Recognition of a bacterial response regulator by a nanobody

The target was a bacterial response regulator containing a CheY-like receiver domain and a helix-turn-helix DNA-binding domain. The site comprised a glutamate-rich helix, a neighboring strand and the nonpolar side chains between them. All structures and outcomes described here were predicted by computation, and none was measured.

Target sequence: MNSLQSPPEFLQAILEGFVDGILVLTHQRQVLYANITAHRLCHRLAGTSVEHVPSEIWQVCEALIESHDLNPEKLFVIESEVECEEMTLRVRVQWLTLDGIECPCLLVRLQDQNQAVQMLAIAEAQNWRLTQRETQVWILRRSGLSRKRIAANLYISEDTVKKHLGNIKAKRQSYLDEEEWRLNYNSHNPNELCSA

Starting nanobody, numbered sequentially along the chain: ELQLVESGGGLVQAGGSLTVSCAASGFTFSDNAMGWSRQAPGKERELVAAISSSGNTDYADTVKGRFTISRDNAKNTLYLQMNSLKPEDTAMYYCAAMILRAGGEWLRMYQYWGQGTQVTVSG

Predicted structure:
Amino acid sequence: MNSLQSPPEFLQAILEGFVDGILVLTHQRQVLYANITAHRLCHRLAGTSVEHVPSEIWQVCEALIESHDLNPEKLFVIESEVECEEMTLRVRVQWLTLDGIECPCLLVRLQDQNQAVQMLAIAEAQNWRLTQRETQVWILRRSGLSRKRIAANLYISEDTVKKHLGNIKAKRQSYLDEEEWRLNYNSHNPNELCSA
Amino acid sequence: ELQLVESGGGLVQAGGSLTVSCAASGFTFSDNAMGWSRQAPGKERELVAAISSSGNTDYADTVKGRFTISRDNAKNTLYLQMNSLKPEDTAMYYCAAMILRAGGEWLRMYQYWGQGTQVTVSG
């Protein structure tokens, strides 16, 4: 504990609010700590509880252990991407030394690569007041899918996707025109805007 | 130039045995972890067995005790011995290589797959 002098539950609340999954493991694949995001991501990846660290994650950990055995003077960080049907998971593993534990532990960070793009697309859809169907189309478009693949995913025609994309474009433009008016109005009162 | 070529698949009766193999080239075989993944129609690809460069093995619960992964570093060949086969084991089996490459300050692990070999378990 640092200057806050608070109990461990304060630190737990910070870790549990973290967007990325956090795992702390021993060399024997035992879980010392896992935040709620790590539980969710491990379940999505392998359908198991975090107590049985998925093999896809453990293989990155084992690569770090073996790299250290070959080059003990180097403290590698190993990063890998693991794909499953609906998720690309970035796995980053590094060494972590904890007081009271003689052997270094493995610190594992799990990051859902598509979440940031999806969260932005959802926020855009809300700002532009897209319909439910337009939102579905936009999320897939922002994820990089072609009109043909969007149509296949949503069980609609390519012409219907093209119509939705046209409506999205019009709503985006209306939103941007409205934003430009607001910014021009606020330029008469520049001290009222926070720059970021 | 990296190549992974699977062979040994085929049709086998339930309860039977089969060995699949993977010939690897274009990288230092002995330095890298290898594995077998499988994909049945309409299902996600799943890692069924892995073997580290030092020979440590790991198995999916669904195949543990029935499948054995091994490697021959002199021949650059990976094996999967499958015993007590069940219809649920029917899938395309892919050889996988987990290759470490330098990425600035850290290492990146890349996964490469072969074309696969079909294993069909009838009965």

In the starting design, which served as the first lead, CDR2 formed hydrogen bonds with the target helix at Ser55, Glu62 and Glu66. CDR3 paired its backbone with the target strand at Val77 and Glu79, while the binder's Leu100, Leu107 and Met109 rested on largely nonpolar surface. Each mutant was made from the current lead and compared with it.

The first mutant changed Asp58 to Glu in CDR2 and Leu100 to Lys in CDR3. It scored far below the current lead and could not be placed reliably on the target. Asp58 had formed a salt bridge with target Arg29 and a hydrogen bond with Ser55, and Leu100 had covered target Ala63 and Ile78. Either lengthening the acid or burying a charge could have been responsible.

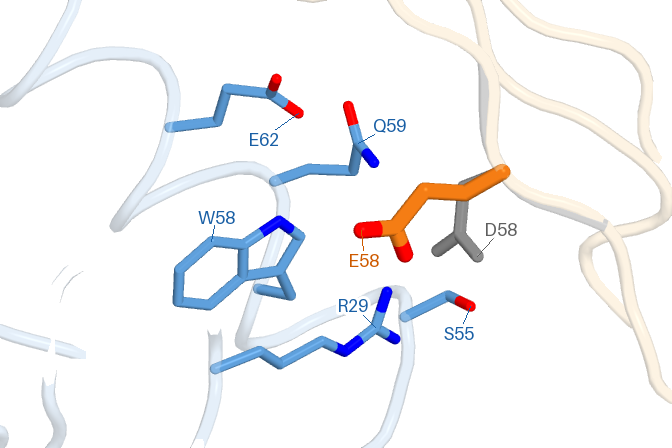
Asp58 to Glu, overlaid on the lead's pose, with the old side chain gray, the new one orange, and target residues including Arg29 and Ser55 blue. Only one of the repeated predictions is pictured each time, with dashes for its possible hydrogen bonds; the text counts only contacts that most of the models share.

Ser54 to Arg in CDR2, with Met109 to Asn in CDR3, was strongly disfavored by the calculation, leaving the binding mode uncertain. Ser54 had hydrogen-bonded to target Glu66, and Met109 had lain against target Val60 and Ser80. A short, polar asparagine would probably fill methionine's space poorly, although the two effects were not separated.

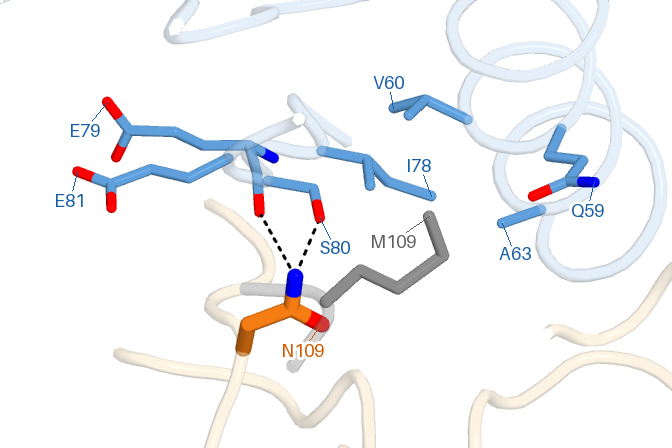
Met109 to Asn, with target Val60, Glu79 and Ser80.

Leu107 to Val, in CDR3, scored level with the current lead and was not adopted. Valine kept the contacts with target Phe76 and Ile78 and the backbone hydrogen bonds to Val77 and Glu79. A smaller nonpolar side chain apparently sufficed.

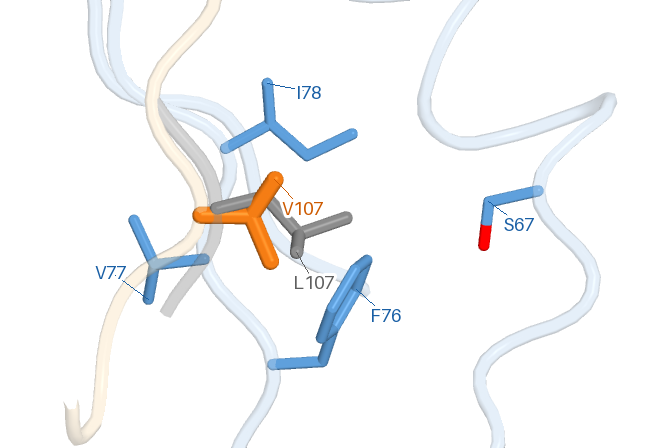
Leu107 to Val, beside target Phe76, Val77 and Ile78.

With Ala33 to Thr in CDR1 and Ser52 to Arg in CDR2, the modelled interface deteriorated. Position 33 only grazed the target in either form. Arg52 gained a salt bridge to target Glu62 but gave up serine's hydrogen bond to Glu66. The binder's Ser54 and Asn56 lost their hydrogen bonds too, suggesting that one new ion pair did not repay a disturbed polar network.

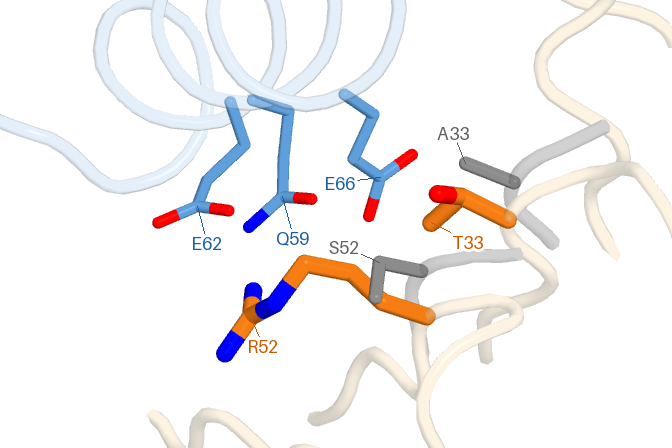
Ser52 to Arg and Ala33 to Thr, with target Gln59, Glu62 and Glu66.

The calculation strongly disfavored Leu107 to Gln and yielded no dependable complex. Leucine had sat against target Phe76 and Ile78, within the segment that paired with the strand. Glutamine has a similar size, so the likely cost was placing a polar amide on that hydrophobic patch.

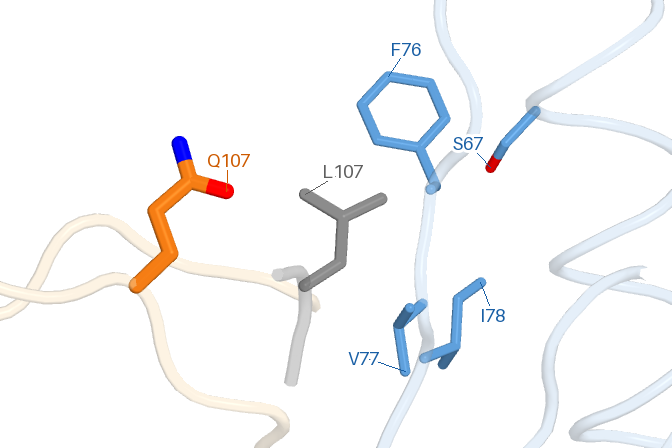
Leu107 to Gln, overlaid on the lead's pose near target Phe76 and Ile78.

A mutant combining Asp58 to Lys with Leu107 to Phe scored far below the current lead, and its position on the target was unresolved. Lysine reversed the charge that had complemented target Arg29, while phenylalanine might have crowded target Phe76 and Ile78. Neither mutation was tested alone.

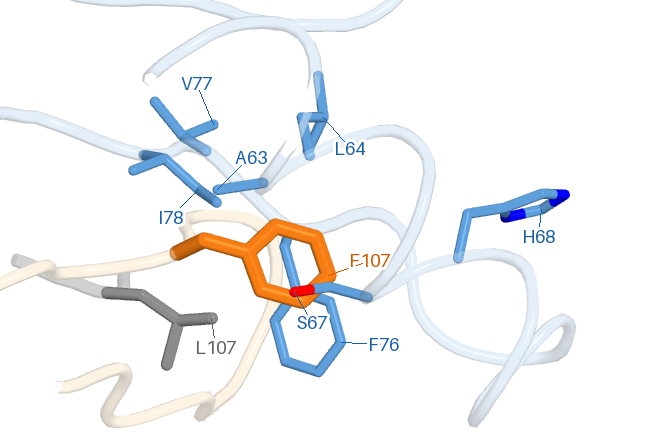
Leu107 to Phe, overlaid on the lead's pose among target Ser67, Phe76 and Ile78.

Arg108 to His, in CDR3, improved the modelled interface, and this mutant became the current lead. Arginine had formed a salt bridge with target Glu79, whereas histidine only brushed that residue. The contacts did not explain the gain.

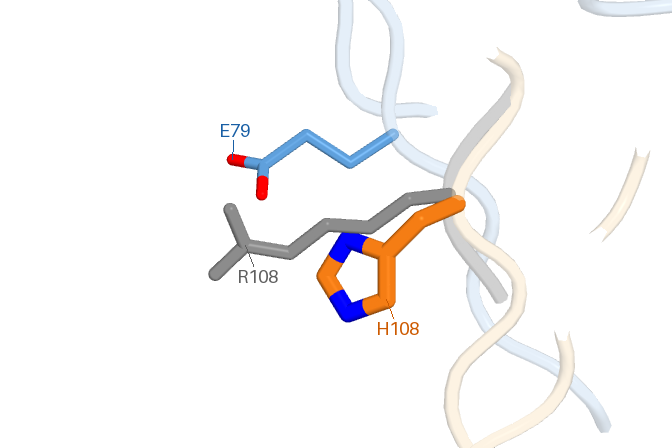
Arg108 to His, opposite target Glu79.

Changing Asn56 to Arg in CDR2 made no appreciable difference in the calculation, and the current lead was retained. A hydrogen bond to target Glu62 gave way to salt bridges with both Glu62 and Glu66. Such pairs can contribute little at a surface, perhaps here because the charges were already well solvated by water.

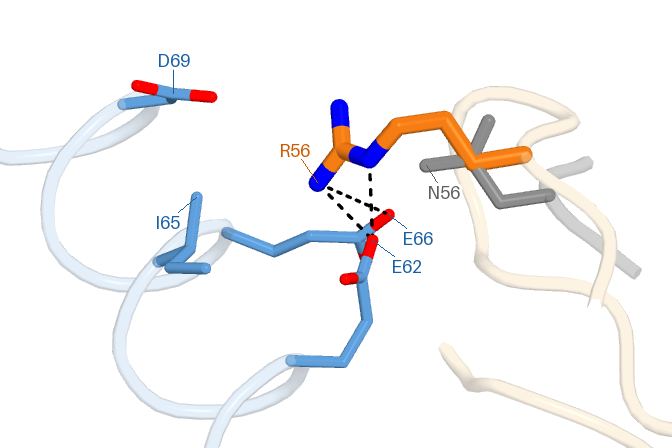
Asn56 to Arg, with target Glu62, Ile65, Glu66 and Asp69.

Ser53 to His in CDR2, together with Met109 to Trp, was heavily disfavored, and no trustworthy arrangement emerged. Ser53 had held target Glu66 through both backbone and side chain. Histidine removed that hydroxyl, and tryptophan may have been too bulky for methionine's place against target Val60 and Ser80.

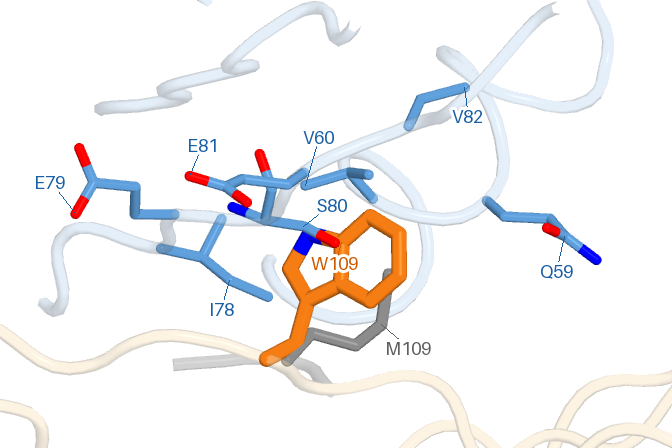
Met109 to Trp, overlaid on the lead's pose near target Val60 and Ser80.

Two CDR3 mutations, Glu105 to Tyr and Met109 to His, together scored far below the current lead and left the docking uncertain. Glu105 had bonded to target Val77 through its backbone, which tyrosine could in principle also do. Suspicion therefore fell more on the loss of methionine's flexible, nonpolar contact with target Val60, though without proof.

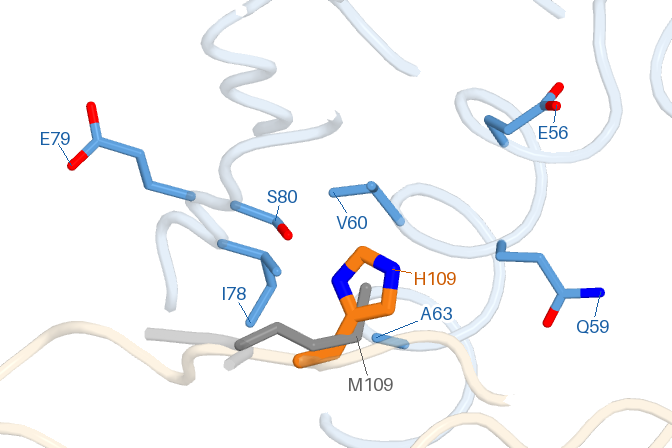
Met109 to His, with target Val60, Ile78 and Ser80.

When Leu107 was changed to Ile, the modelled interface deteriorated. Isoleucine still met target Phe76 and Ile78 and preserved the backbone pairing, so the contacts offered no explanation. Since valine had been tolerated, branching near the backbone could not be the whole cause; a finer mismatch of shape was possible.

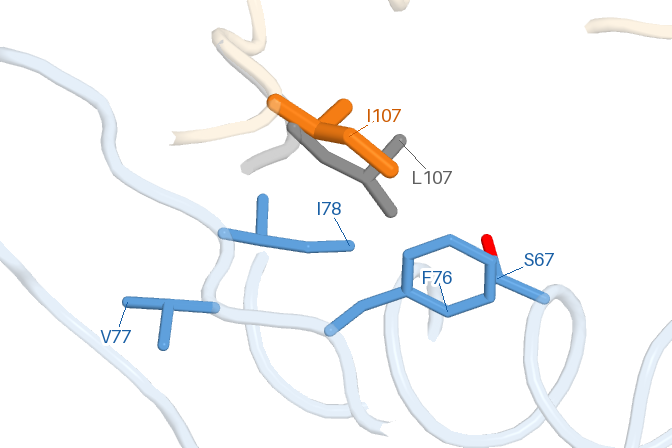
Leu107 to Ile, beside target Phe76, Val77 and Ile78.

Ser53 to Arg with Asn56 to Arg was favored by the calculation, and both joined His108 in the current lead. Arg53 lost serine's side-chain hydrogen bond but kept the backbone bond to target Glu66 and lay along Glu66 and Leu70. Arg56 formed a salt bridge with target Glu62. Because Arg56 alone had been neutral, the gain appeared to require Arg53, by itself or in partnership. Its long, positive side chain plausibly suited an acidic surface bordered by leucine.

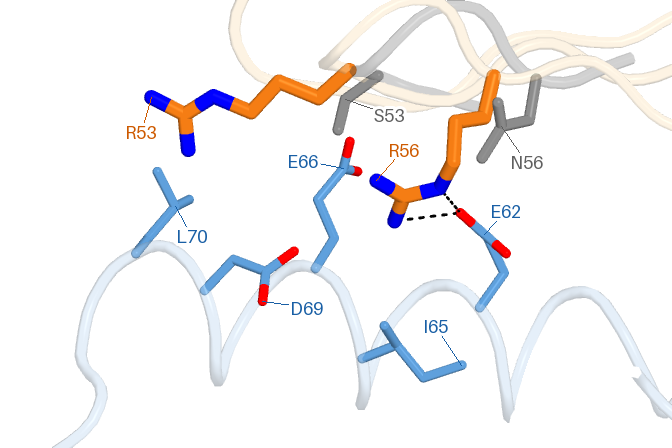
Ser53 to Arg and Asn56 to Arg, with target Glu62, Glu66 and Leu70.

The modelled interface deteriorated sharply with Gly104 to His and His108 to Phe, both in CDR3. Position 104 lost its faint contact with target Lys74 and Phe76, while Phe108 settled against target Glu79. The loop may have needed glycine's conformational freedom, or the nonpolar ring may have been a poor neighbor for a carboxylate.

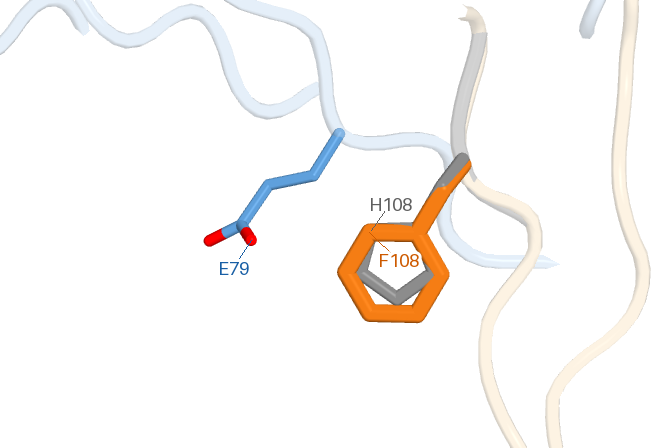
His108 to Phe, opposite target Glu79.

Trp106 to Ile in CDR3, paired with His108 to Arg, scored about the same as the current lead and was not carried forward. Tryptophan had spanned target Val77, Glu79 and Arg92, but isoleucine reached only Val77. Arg108 restored the salt bridge to target Glu79. Opposing effects could have cancelled, but the large ring seemed dispensable.

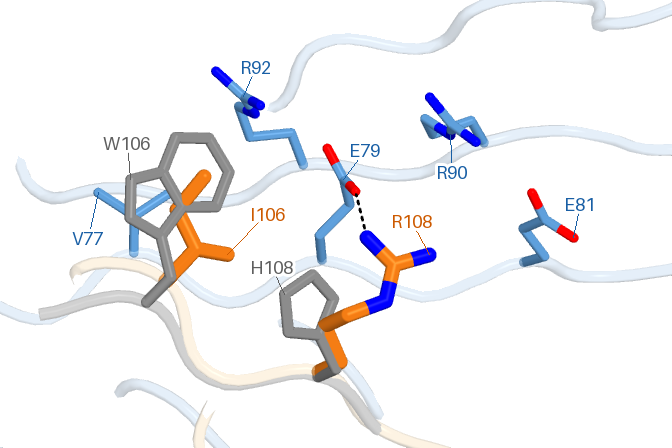
Trp106 to Ile and His108 to Arg, with target Val77, Glu79 and Arg92.

Ser52 to Asp in CDR2 and Met98 to Arg in CDR3 were together strongly disfavored. Arg98 maintained contact with target Gln59 and added a hydrogen bond to it. Asp52, however, put a negative charge beside target Glu66, serine's former partner, and the binder lost the Ser54 hydrogen bonds and the Arg56 salt bridge. Repulsion was the likelier explanation, though it was not isolated.

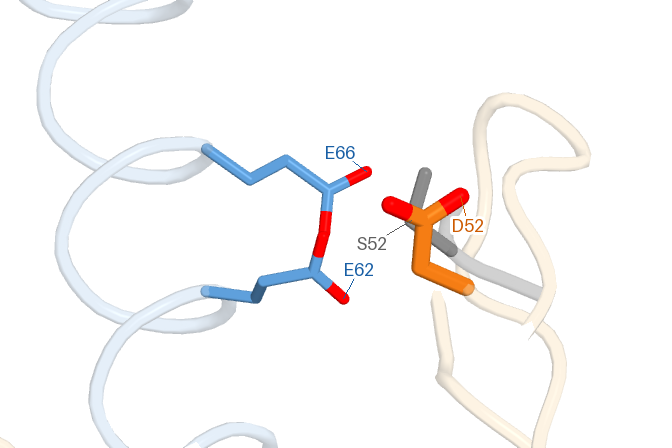
Ser52 to Asp, with target Glu62 and Glu66.

The mutant carrying Ser52 to His and Trp106 to Val scored far below the current lead. His52 leaned on target Glu62 and Glu66 without serine's hydrogen bond, and Val106 scarcely reached the strand residues that tryptophan had covered. The binder's Ala50 also lost contact with target Gln59. Crowding at the helix or thinner packing at the strand could have contributed.

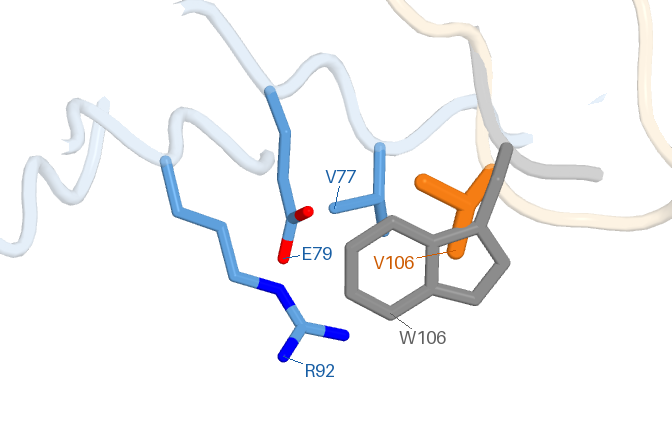
Trp106 to Val, with target Val77, Glu79 and Arg92.

Trp106 to Val, this time with Gln111 to Phe in CDR3, scored above the current lead and replaced it. Val106 rested on target Glu79, and Phe111 skimmed target Glu56, Ser80, Glu81 and Val82, where glutamine had grazed only Ser80. The binder's Asp58 lost its hydrogen bond to target Ser55. These contacts did not clearly account for the gain, but the result pointed to His52 as the main liability in the preceding mutant.

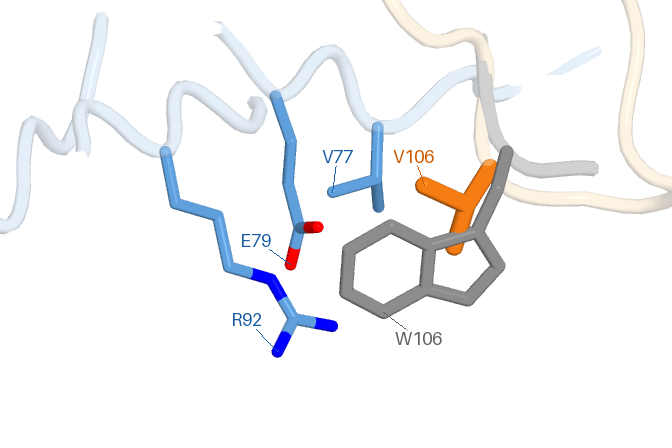
Trp106 to Val, beside target Val77, Glu79 and Arg92.

Ser54 to Thr was neither favored nor disfavored, so serine stayed. Threonine preserved both hydrogen bonds to target Glu66 and added some packing against it, while the binder's Glu105 lost its backbone bond to target Val77. Either small hydroxyl residue appeared to serve.

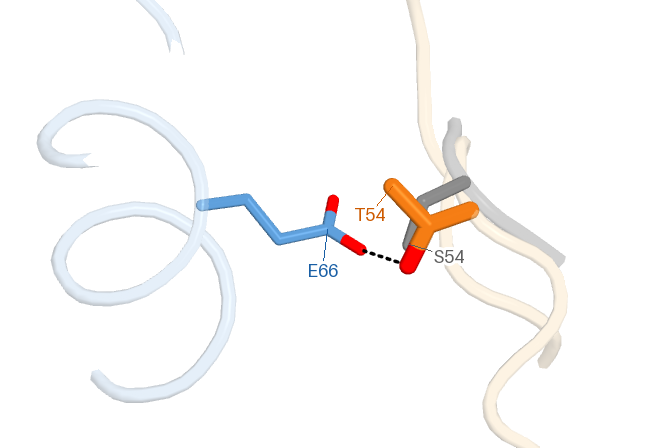
Ser54 to Thr, opposite target Glu66.

The best design overall carried Ser53 to Arg, Asn56 to Arg, Trp106 to Val, Arg108 to His and Gln111 to Phe. It scored far above the starting nanobody, and its interface was predicted with confidence.

Final sequence: ELQLVESGGGLVQAGGSLTVSCAASGFTFSDNAMGWSRQAPGKERELVAAISRSGRTDYADTVKGRFTISRDNAKNTLYLQMNSLKPEDTAMYYCAAMILRAGGEVLHMYFYWGQGTQVTVSG

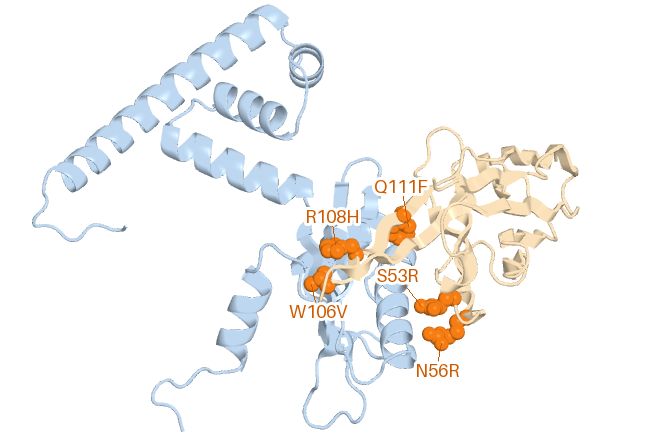
The whole final complex, with the target pale blue, the binder pale orange, and side chains that differ from the start as orange spheres.

At the strand, the predictions favored a CDR3 that paired its backbone with target Val77 and Glu79 and presented nonpolar side chains at binder positions 100, 107 and 109. Position 107 accepted leucine or valine, whereas isoleucine fared worse and glutamine far worse. Every mutant replacing Leu100 or Met109 was strongly disfavored, although each carried a second mutation. Histidine was preferred to arginine at 108 in a direct comparison, and Val106 and Phe111 were favored as a pair.

At the helix, the predictions favored small hydroxyl side chains at binder positions 52 and 54 for target Glu66, arginines together at 53 and 56 along the acidic surface, and retention of Asp58 opposite the target's nearby Arg29. On the evidence of paired mutations, the changes to avoid were bulk or negative charge at 52, replacement of Asp58, and His104 combined with Phe108. Added salt bridges alone did not improve predicted binding; positive charge helped where it also brought packing and left the neighboring hydrogen bonds in place.